The target is a HEPN domain-containing protein from Thermoproteaceae.

Target sequence: MHIKWLERHTRHFQQALAAFETGDEAAACYNAYVSIEALIKGALGFDPYGEVHNVKRLPALVREAFRGQPPRDVEKCAYCLERQAFSGDGATCIKCAELISEAIYQLLGRG

Starting minibinder sequence: EKSEEEQKRFAKRVLRSLRSAFLTALEKNPNISVEAFIQLHSPILKAARIARKPEPTDEDFTEFMALREKIRELMASL

Computed backbone of the complex, before any changes:
């Protein structure tokens, strides 16, 4: 995985938490989504400087990372983040992002 | 007077500092392994979860402070 994806993931996760602390629910959800998108693209080996195509939705990326068999709670959280990216409940978005992150970290740690 | 709200504000302040230090550490260590990154970020996520609890227990605060020290040790070893 290219370290730039991990940097983007961490930066946007920090921004999501900061937005939530100030009551900006939409910014919290948007940054949570972008944070998880970066992590999964990194796990899938995407080029961080490559051409950007808005082709795959987050649940599809999650399925790809888990070879078509994501844990149900992880998949549900991906749909939740997608649905709430611009106007959702910040606490829920952050909780979903944490759950997906932990699952991806375990996947990456298996080597 | 120490209130539950003041404890929550303290924990969030500490967490922001830890995340900022972690981002700086990533910039200074571009060759950090994925395993090392996970060992650092996983406890940060756990600490963040505790900091967001609406009614944290004394055990939660003890765990938060333990996580803070673990994160500091791991970053110092980079």

All structures and outcomes described here are computed, and none has been measured in an experiment.

Trial 1 makes the substitution H41L in the binder's second helix. His41 has no assignable contacts, since the starting design cannot be placed reliably on the target. The variant scores below the start, which remains the parent sequence. Its placement is also uncertain, so no contact explains the difference.

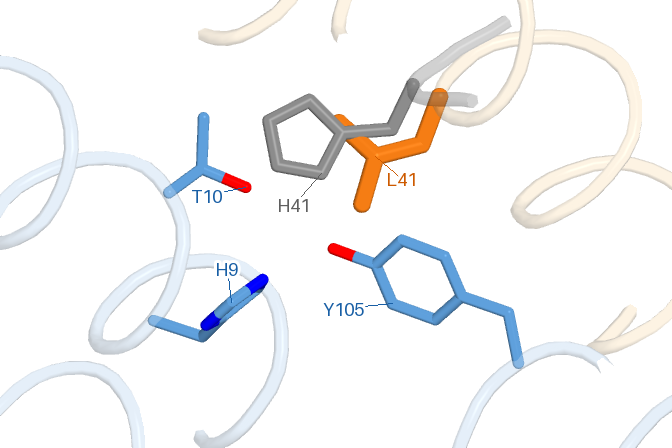
H41L near target His9, Thr10 and Tyr105, with the old side chain gray, the new one orange and target residues blue. These views use one predicted model apiece and draw its polar contacts as dashes; only those that persist from model to model count as bonds in the text.

Trial 2 tries K12R in the first helix, where Lys12 likewise has no known partner. The predicted outcome is essentially unchanged, and the parent sequence stays. Exchanging one positive side chain for another leaves the binding mode unresolved.

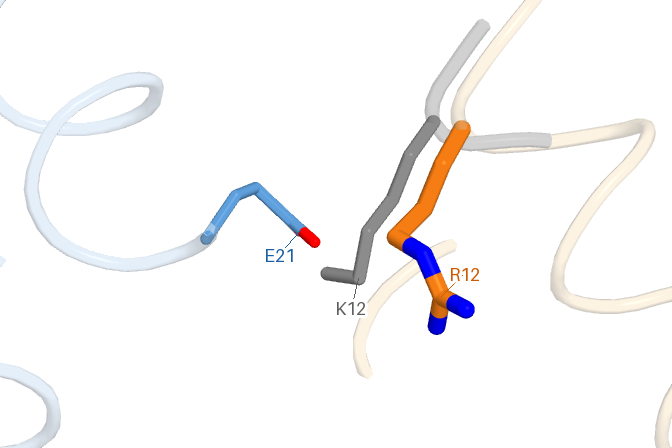
K12R shown with target Glu21.

Trial 3 combines K12Y with V34I in the second helix; neither old residue has dependable contacts. The pair brings a predicted gain and is carried forward. The binder now adopts a defined position, with Tyr12 against target Glu21 and Ile34 against target Leu108. Added nonpolar surface may help seat it, though the credit cannot be divided.

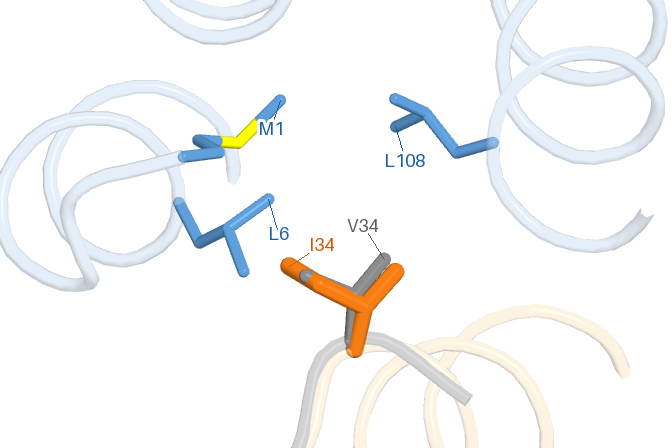
V34I with target Met1, Leu6 and Leu108.

Trial 4 pairs S3T, in the binder's opening loop, with L15F in the first helix. Neither old residue touches the target consistently. The variant far outperforms the parent sequence in silico and replaces it. The new residues make no lasting target contact either, so any explanation, such as better packing within the binder, is tentative.

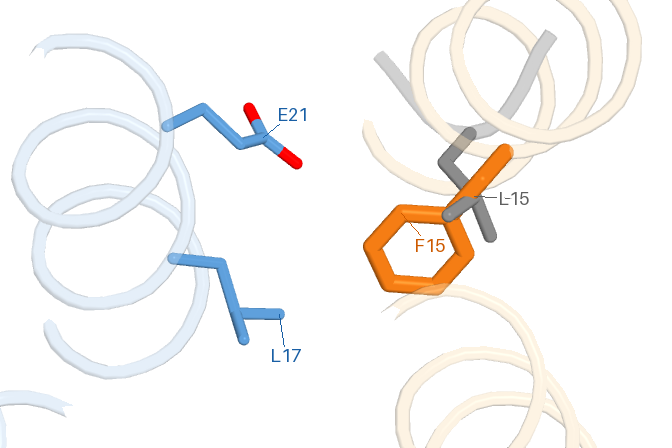
L15F with target Leu17 and Glu21.

Trial 5 introduces L45Q in the second helix, where Leu45 rests against target Phe13 and Tyr105. The result is a large predicted loss, and the substitution is dropped. The model no longer finds a reliable arrangement, probably because a polar amide is a poor match for these aromatic rings.

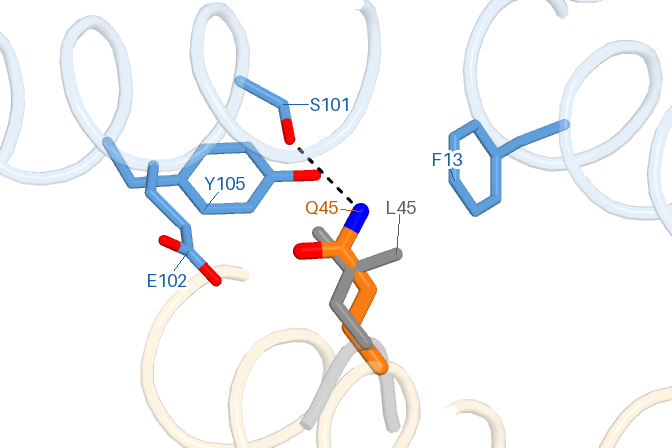
L45Q with target Phe13, Ser101, Glu102 and Tyr105.

Trial 6 joins E35P to L45Q, both in the second helix. Glu35 has no persistent target partner, while Leu45 lies against the two target rings. The variant scores far below the parent sequence and is discarded. Its position is undefined. Proline can disturb a helix, but L45Q alone already produces such a loss.

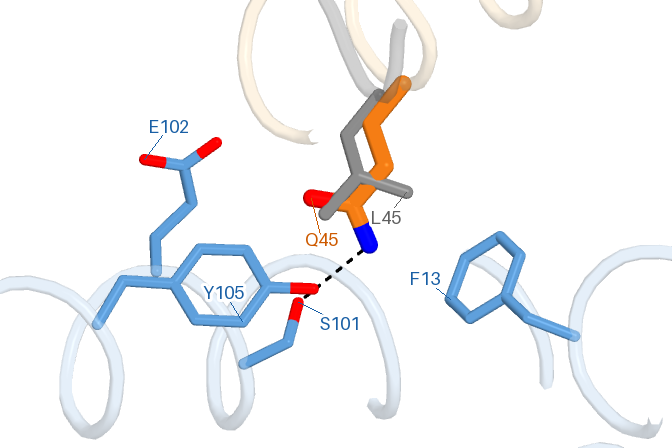
L45Q, from the pair with E35P, beside target Phe13 and Tyr105.

Trial 7 makes R49A in the second helix. Arg49 leans on target Glu98 and forms a salt bridge with target Glu102. The variant is predicted to bind better and becomes the parent sequence. Ala49 only grazes Glu98, but binder Ser42 now hydrogen-bonds to Glu102 and meets target Tyr105. Removing the long side chain may let the helix settle in a way that outweighs the lost salt bridge.

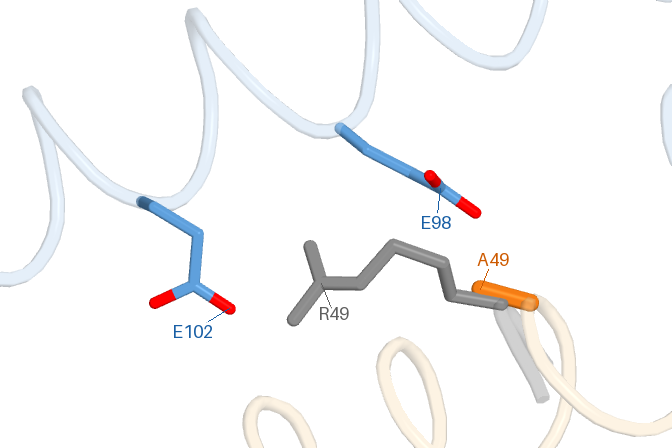
R49A with target Glu98 and Glu102.

Trial 8 combines L26M and L45Q. Leu26, in the first helix, contacts target Glu7 and Thr10, and Leu45 contacts target Phe13 and Tyr105. Together the substitutions are expected to hurt badly, and neither is kept. No dependable complex emerges, and the presence of L45Q obscures any effect of the methionine.

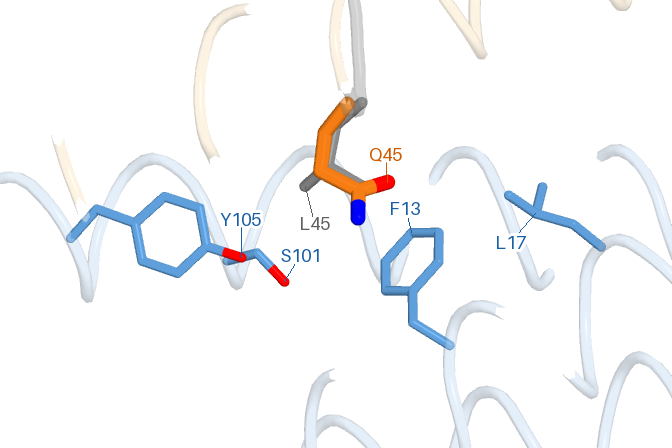
L45Q, from the pair with L26M, beside target Phe13, Leu17 and Tyr105.

Trial 9 couples L26M with F37L. Leu26 sits against target Glu7 and Thr10, while Phe37, in the second helix, touches target Leu6, His9 and Tyr105. The pair underperforms heavily in silico, so the parent sequence stands. The binder loses its defined placement, and either substitution could be responsible.

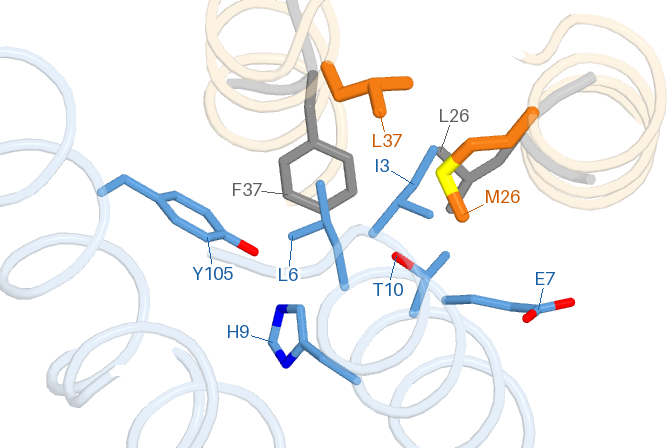
F37L and L26M with target Leu6, Glu7, His9, Thr10 and Tyr105.

Trial 10 tests L26M alone, again replacing the leucine that meets target Glu7 and Thr10. It gives a large predicted loss and is not retained. Met26 merely brushes Thr10, and binder Ser42 loses its contact with target Tyr105. Branched leucine seems to fill this spot better than slender, flexible methionine, so hydrophobicity alone is probably insufficient.

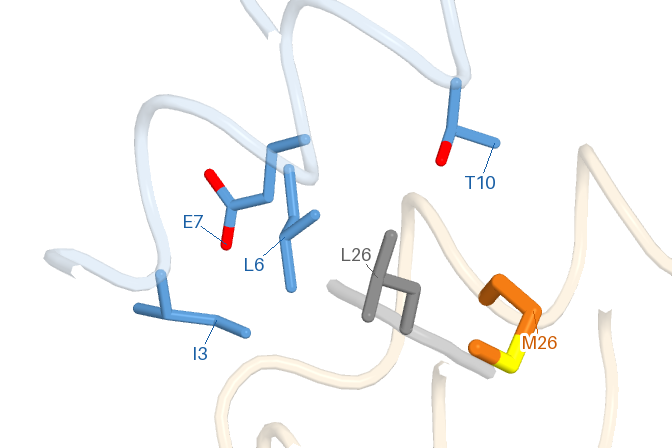
L26M with target Ile3, Leu6, Glu7 and Thr10.

Trial 11 makes R19M in the first helix. Arg19 has a backbone hydrogen bond with target Gln14, lies along target Leu17 and forms a salt bridge with target Glu21. The variant is predicted to bind much worse and is set aside. It cannot be positioned with confidence. Methionine offers a long nonpolar chain but no charge, suggesting that the pairing with Glu21 matters.

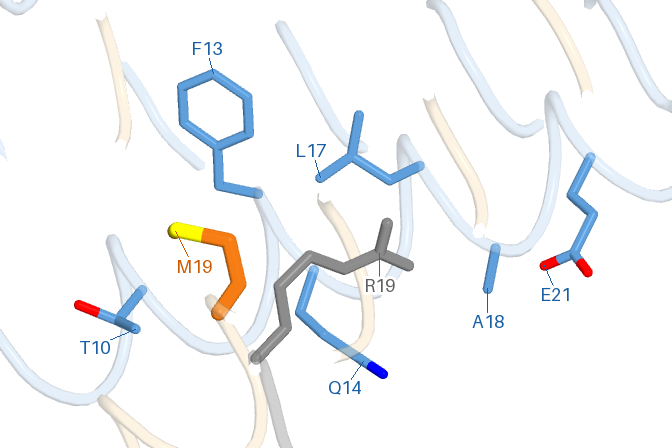
R19M with target Gln14, Leu17 and Glu21.

Trial 12 applies L45Q by itself to the parent sequence that now carries Ala49. Leu45 still contacts target Phe13 and Tyr105. The variant scores far lower and is dropped. Once more there is no reliable placement, consistent with these rings needing a nonpolar partner in either background.

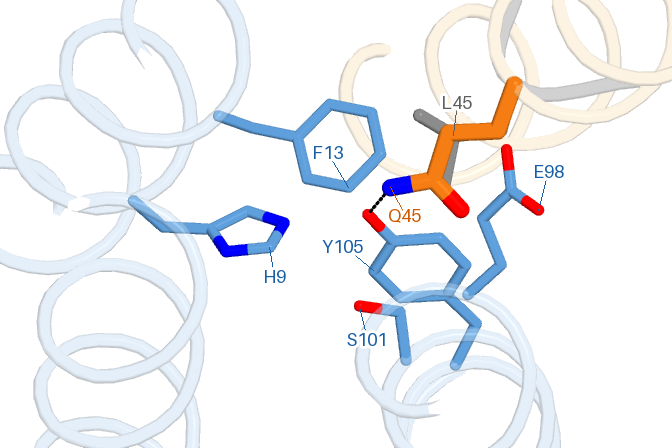
L45Q with target His9, Phe13, Glu98 and Tyr105.

Trial 13 introduces R52A in the second helix. Arg52 touches target Phe20 and Ile94 and forms a salt bridge with target Glu98. The substitution is expected to help and joins the parent sequence. Ala52 keeps both hydrophobic contacts, while binder His41, Leu45 and Ala48 gain contacts with target Thr10, Glu98 and Phe13, respectively. As at position 49, a small side chain appears to allow a closer fit.

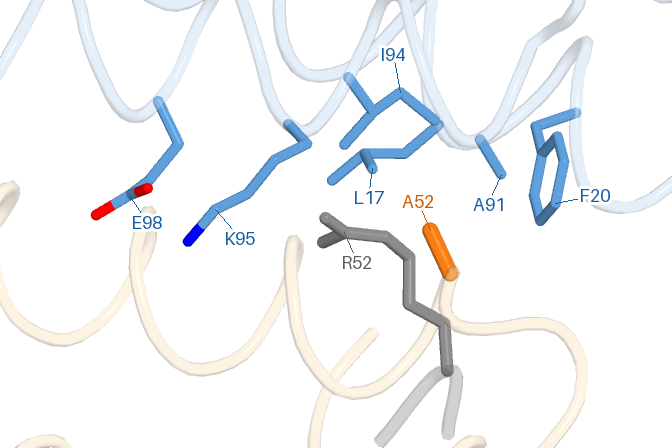
R52A with target Phe20, Ile94 and Glu98.

Trial 14 tries A49K, at an alanine that now rests against target Glu98. A large predicted loss follows, and Ala49 stays. The variant has no dependable binding mode. Although the nearby target glutamates might seem to invite a positive charge, both lysine and arginine fare worse than alanine here, which suggests that space matters more.

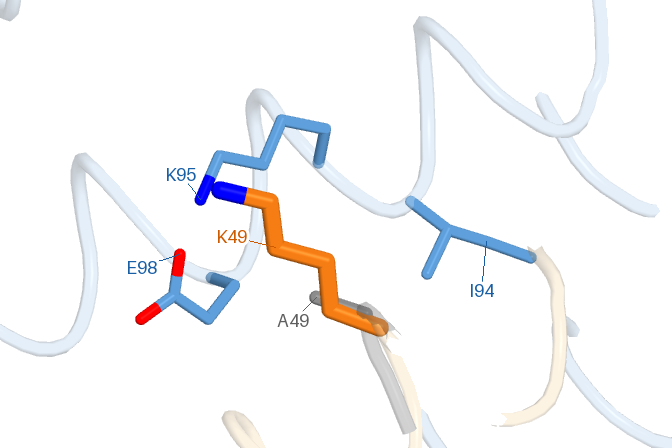
A49K, laid onto the earlier design's pose, with target Ile94, Lys95 and Glu98.

Trial 15 combines F37L and A49K. Phe37 contacts target Leu6, His9 and Tyr105, and Ala49 contacts target Glu98. The pair scores far below the parent sequence and is discarded. Placement is again uncertain. Since A49K is damaging without help, the effect of Leu37 remains unknown.

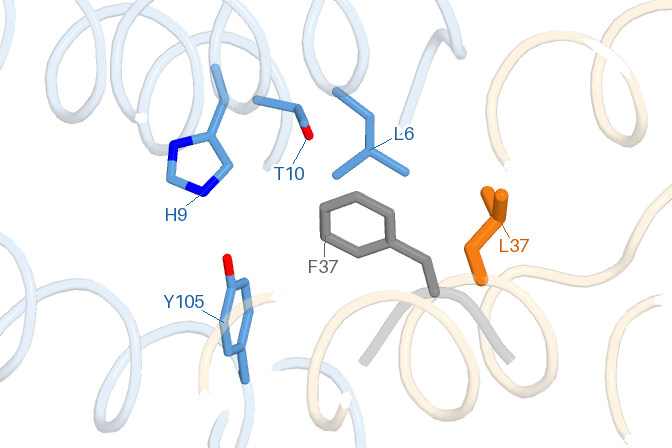
F37L with target Leu6, His9, Thr10 and Tyr105.

Trial 16 makes R19I. Arg19 lies against target Gln14 and Leu17, with its backbone hydrogen bond to Gln14 and its salt bridge to target Glu21. The variant is predicted to bind much worse, so arginine stays. Ile19 still touches Gln14 and Leu17 but makes neither polar interaction. Binder Leu26 loses target Thr10, and new contacts from the second helix to target Tyr105 and Leu108 do not compensate. As with methionine, nonpolar packing apparently cannot replace arginine's polar interactions.

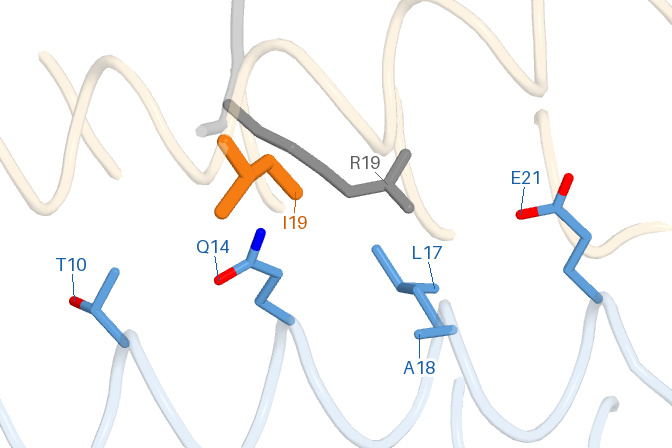
R19I with target Gln14, Leu17 and Glu21.

Trial 17 tests F37H, replacing the ring that meets target Leu6, His9 and Tyr105. It underperforms by a wide margin in silico and is not kept. His37 retains Leu6 and hydrogen-bonds to target Thr10, but leaves His9 and Tyr105. Binder Ile38 gains target Leu108, while binder Arg19, Leu23 and Leu26 each lose an interaction. The smaller, polar ring may shift the binder at the expense of the first helix.

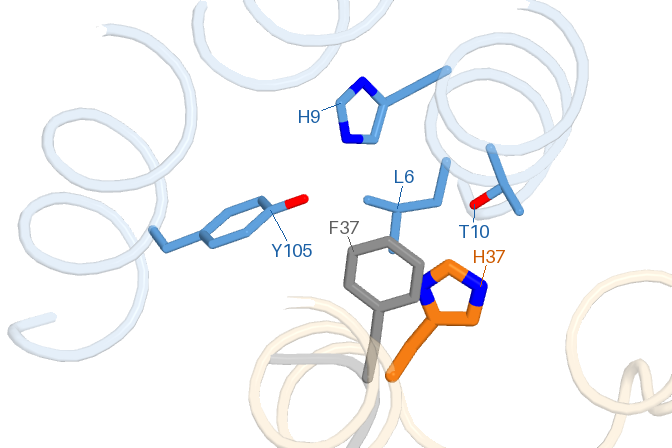
F37H with target Leu6, His9, Thr10 and Tyr105.

Trial 18 returns to H41L in the current parent sequence, where His41 touches target His9 and Thr10 and hydrogen-bonds to target Tyr105. The outcome is a large predicted loss, and histidine is retained. Leu41 contacts Thr10 and Tyr105 but cannot form that hydrogen bond. Binder Ile34 and Phe37 gain contacts around target Ile3, while binder Arg19, Phe22 and Leu23 each lose an interaction. Histidine's polar ring probably helps hold the two proteins in register.

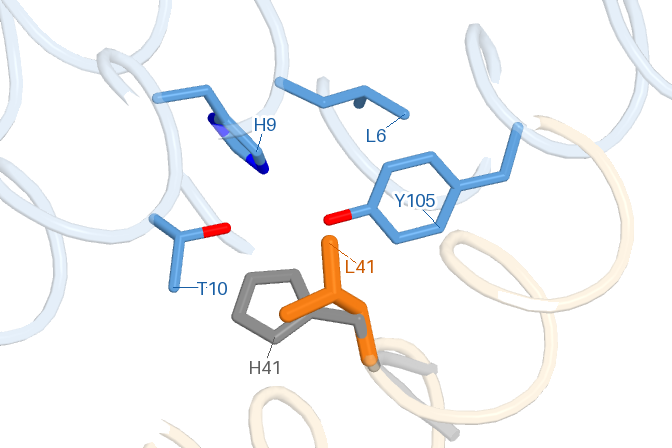
H41L with target Leu6, His9, Thr10 and Tyr105.

The best design is the one from trial 13, carrying S3T, K12Y, L15F, V34I, R49A and R52A. It is predicted to bind far better than the start, and its interface is modelled with confidence.

Final sequence: EKTEEEQKRFAYRVFRSLRSAFLTALEKNPNISIEAFIQLHSPILKAAAIAAKPEPTDEDFTEFMALREKIRELMASL

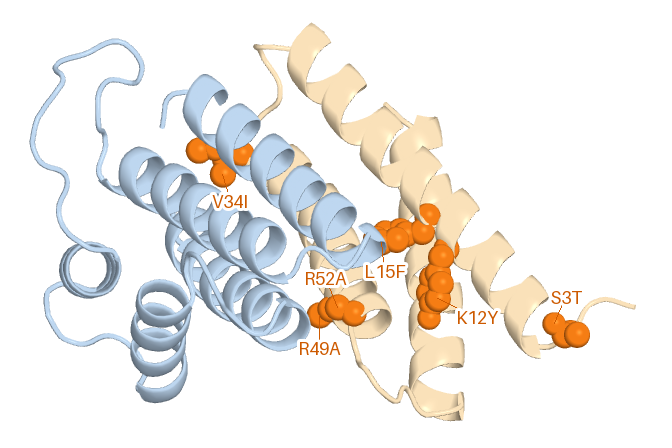
The whole final complex, with the target pale blue, the binder pale orange and side chains that differ from the start as orange spheres.

Against this target, the predictions favor a two-helix face with well-fitted hydrophobic side chains and a few specific polar ones. On the binder's first helix, they favor Arg19, paired with target Glu21, and Leu26 against target Ile3, Glu7 and Thr10. Binder Arg16 and Glu27 add salt bridges to target Glu21 and Arg11, and binder Phe22 and Leu23 cover target Thr10, though these positions are untested.

On the second helix, they favor Phe37 against target Leu6, His9 and Tyr105, His41 hydrogen-bonded to Tyr105, and Leu45 against target Phe13 and Tyr105. Binder positions 49 and 52 do best as alanine, close to target Glu98 and to target Phe20 and Ile94, respectively. Binder Ile34 reaches target Met1 and Leu108, but it, Thr3, Tyr12 and Phe15 are supported only as members of pairs, and those last three have no steady target contact in the final model.

The predictions disfavor nonpolar replacements at binder positions 19 and 41, polar ones at 37 and 45, and methionine at 26. They also disfavor long positive side chains at 49 and 52, even where these can form a salt bridge.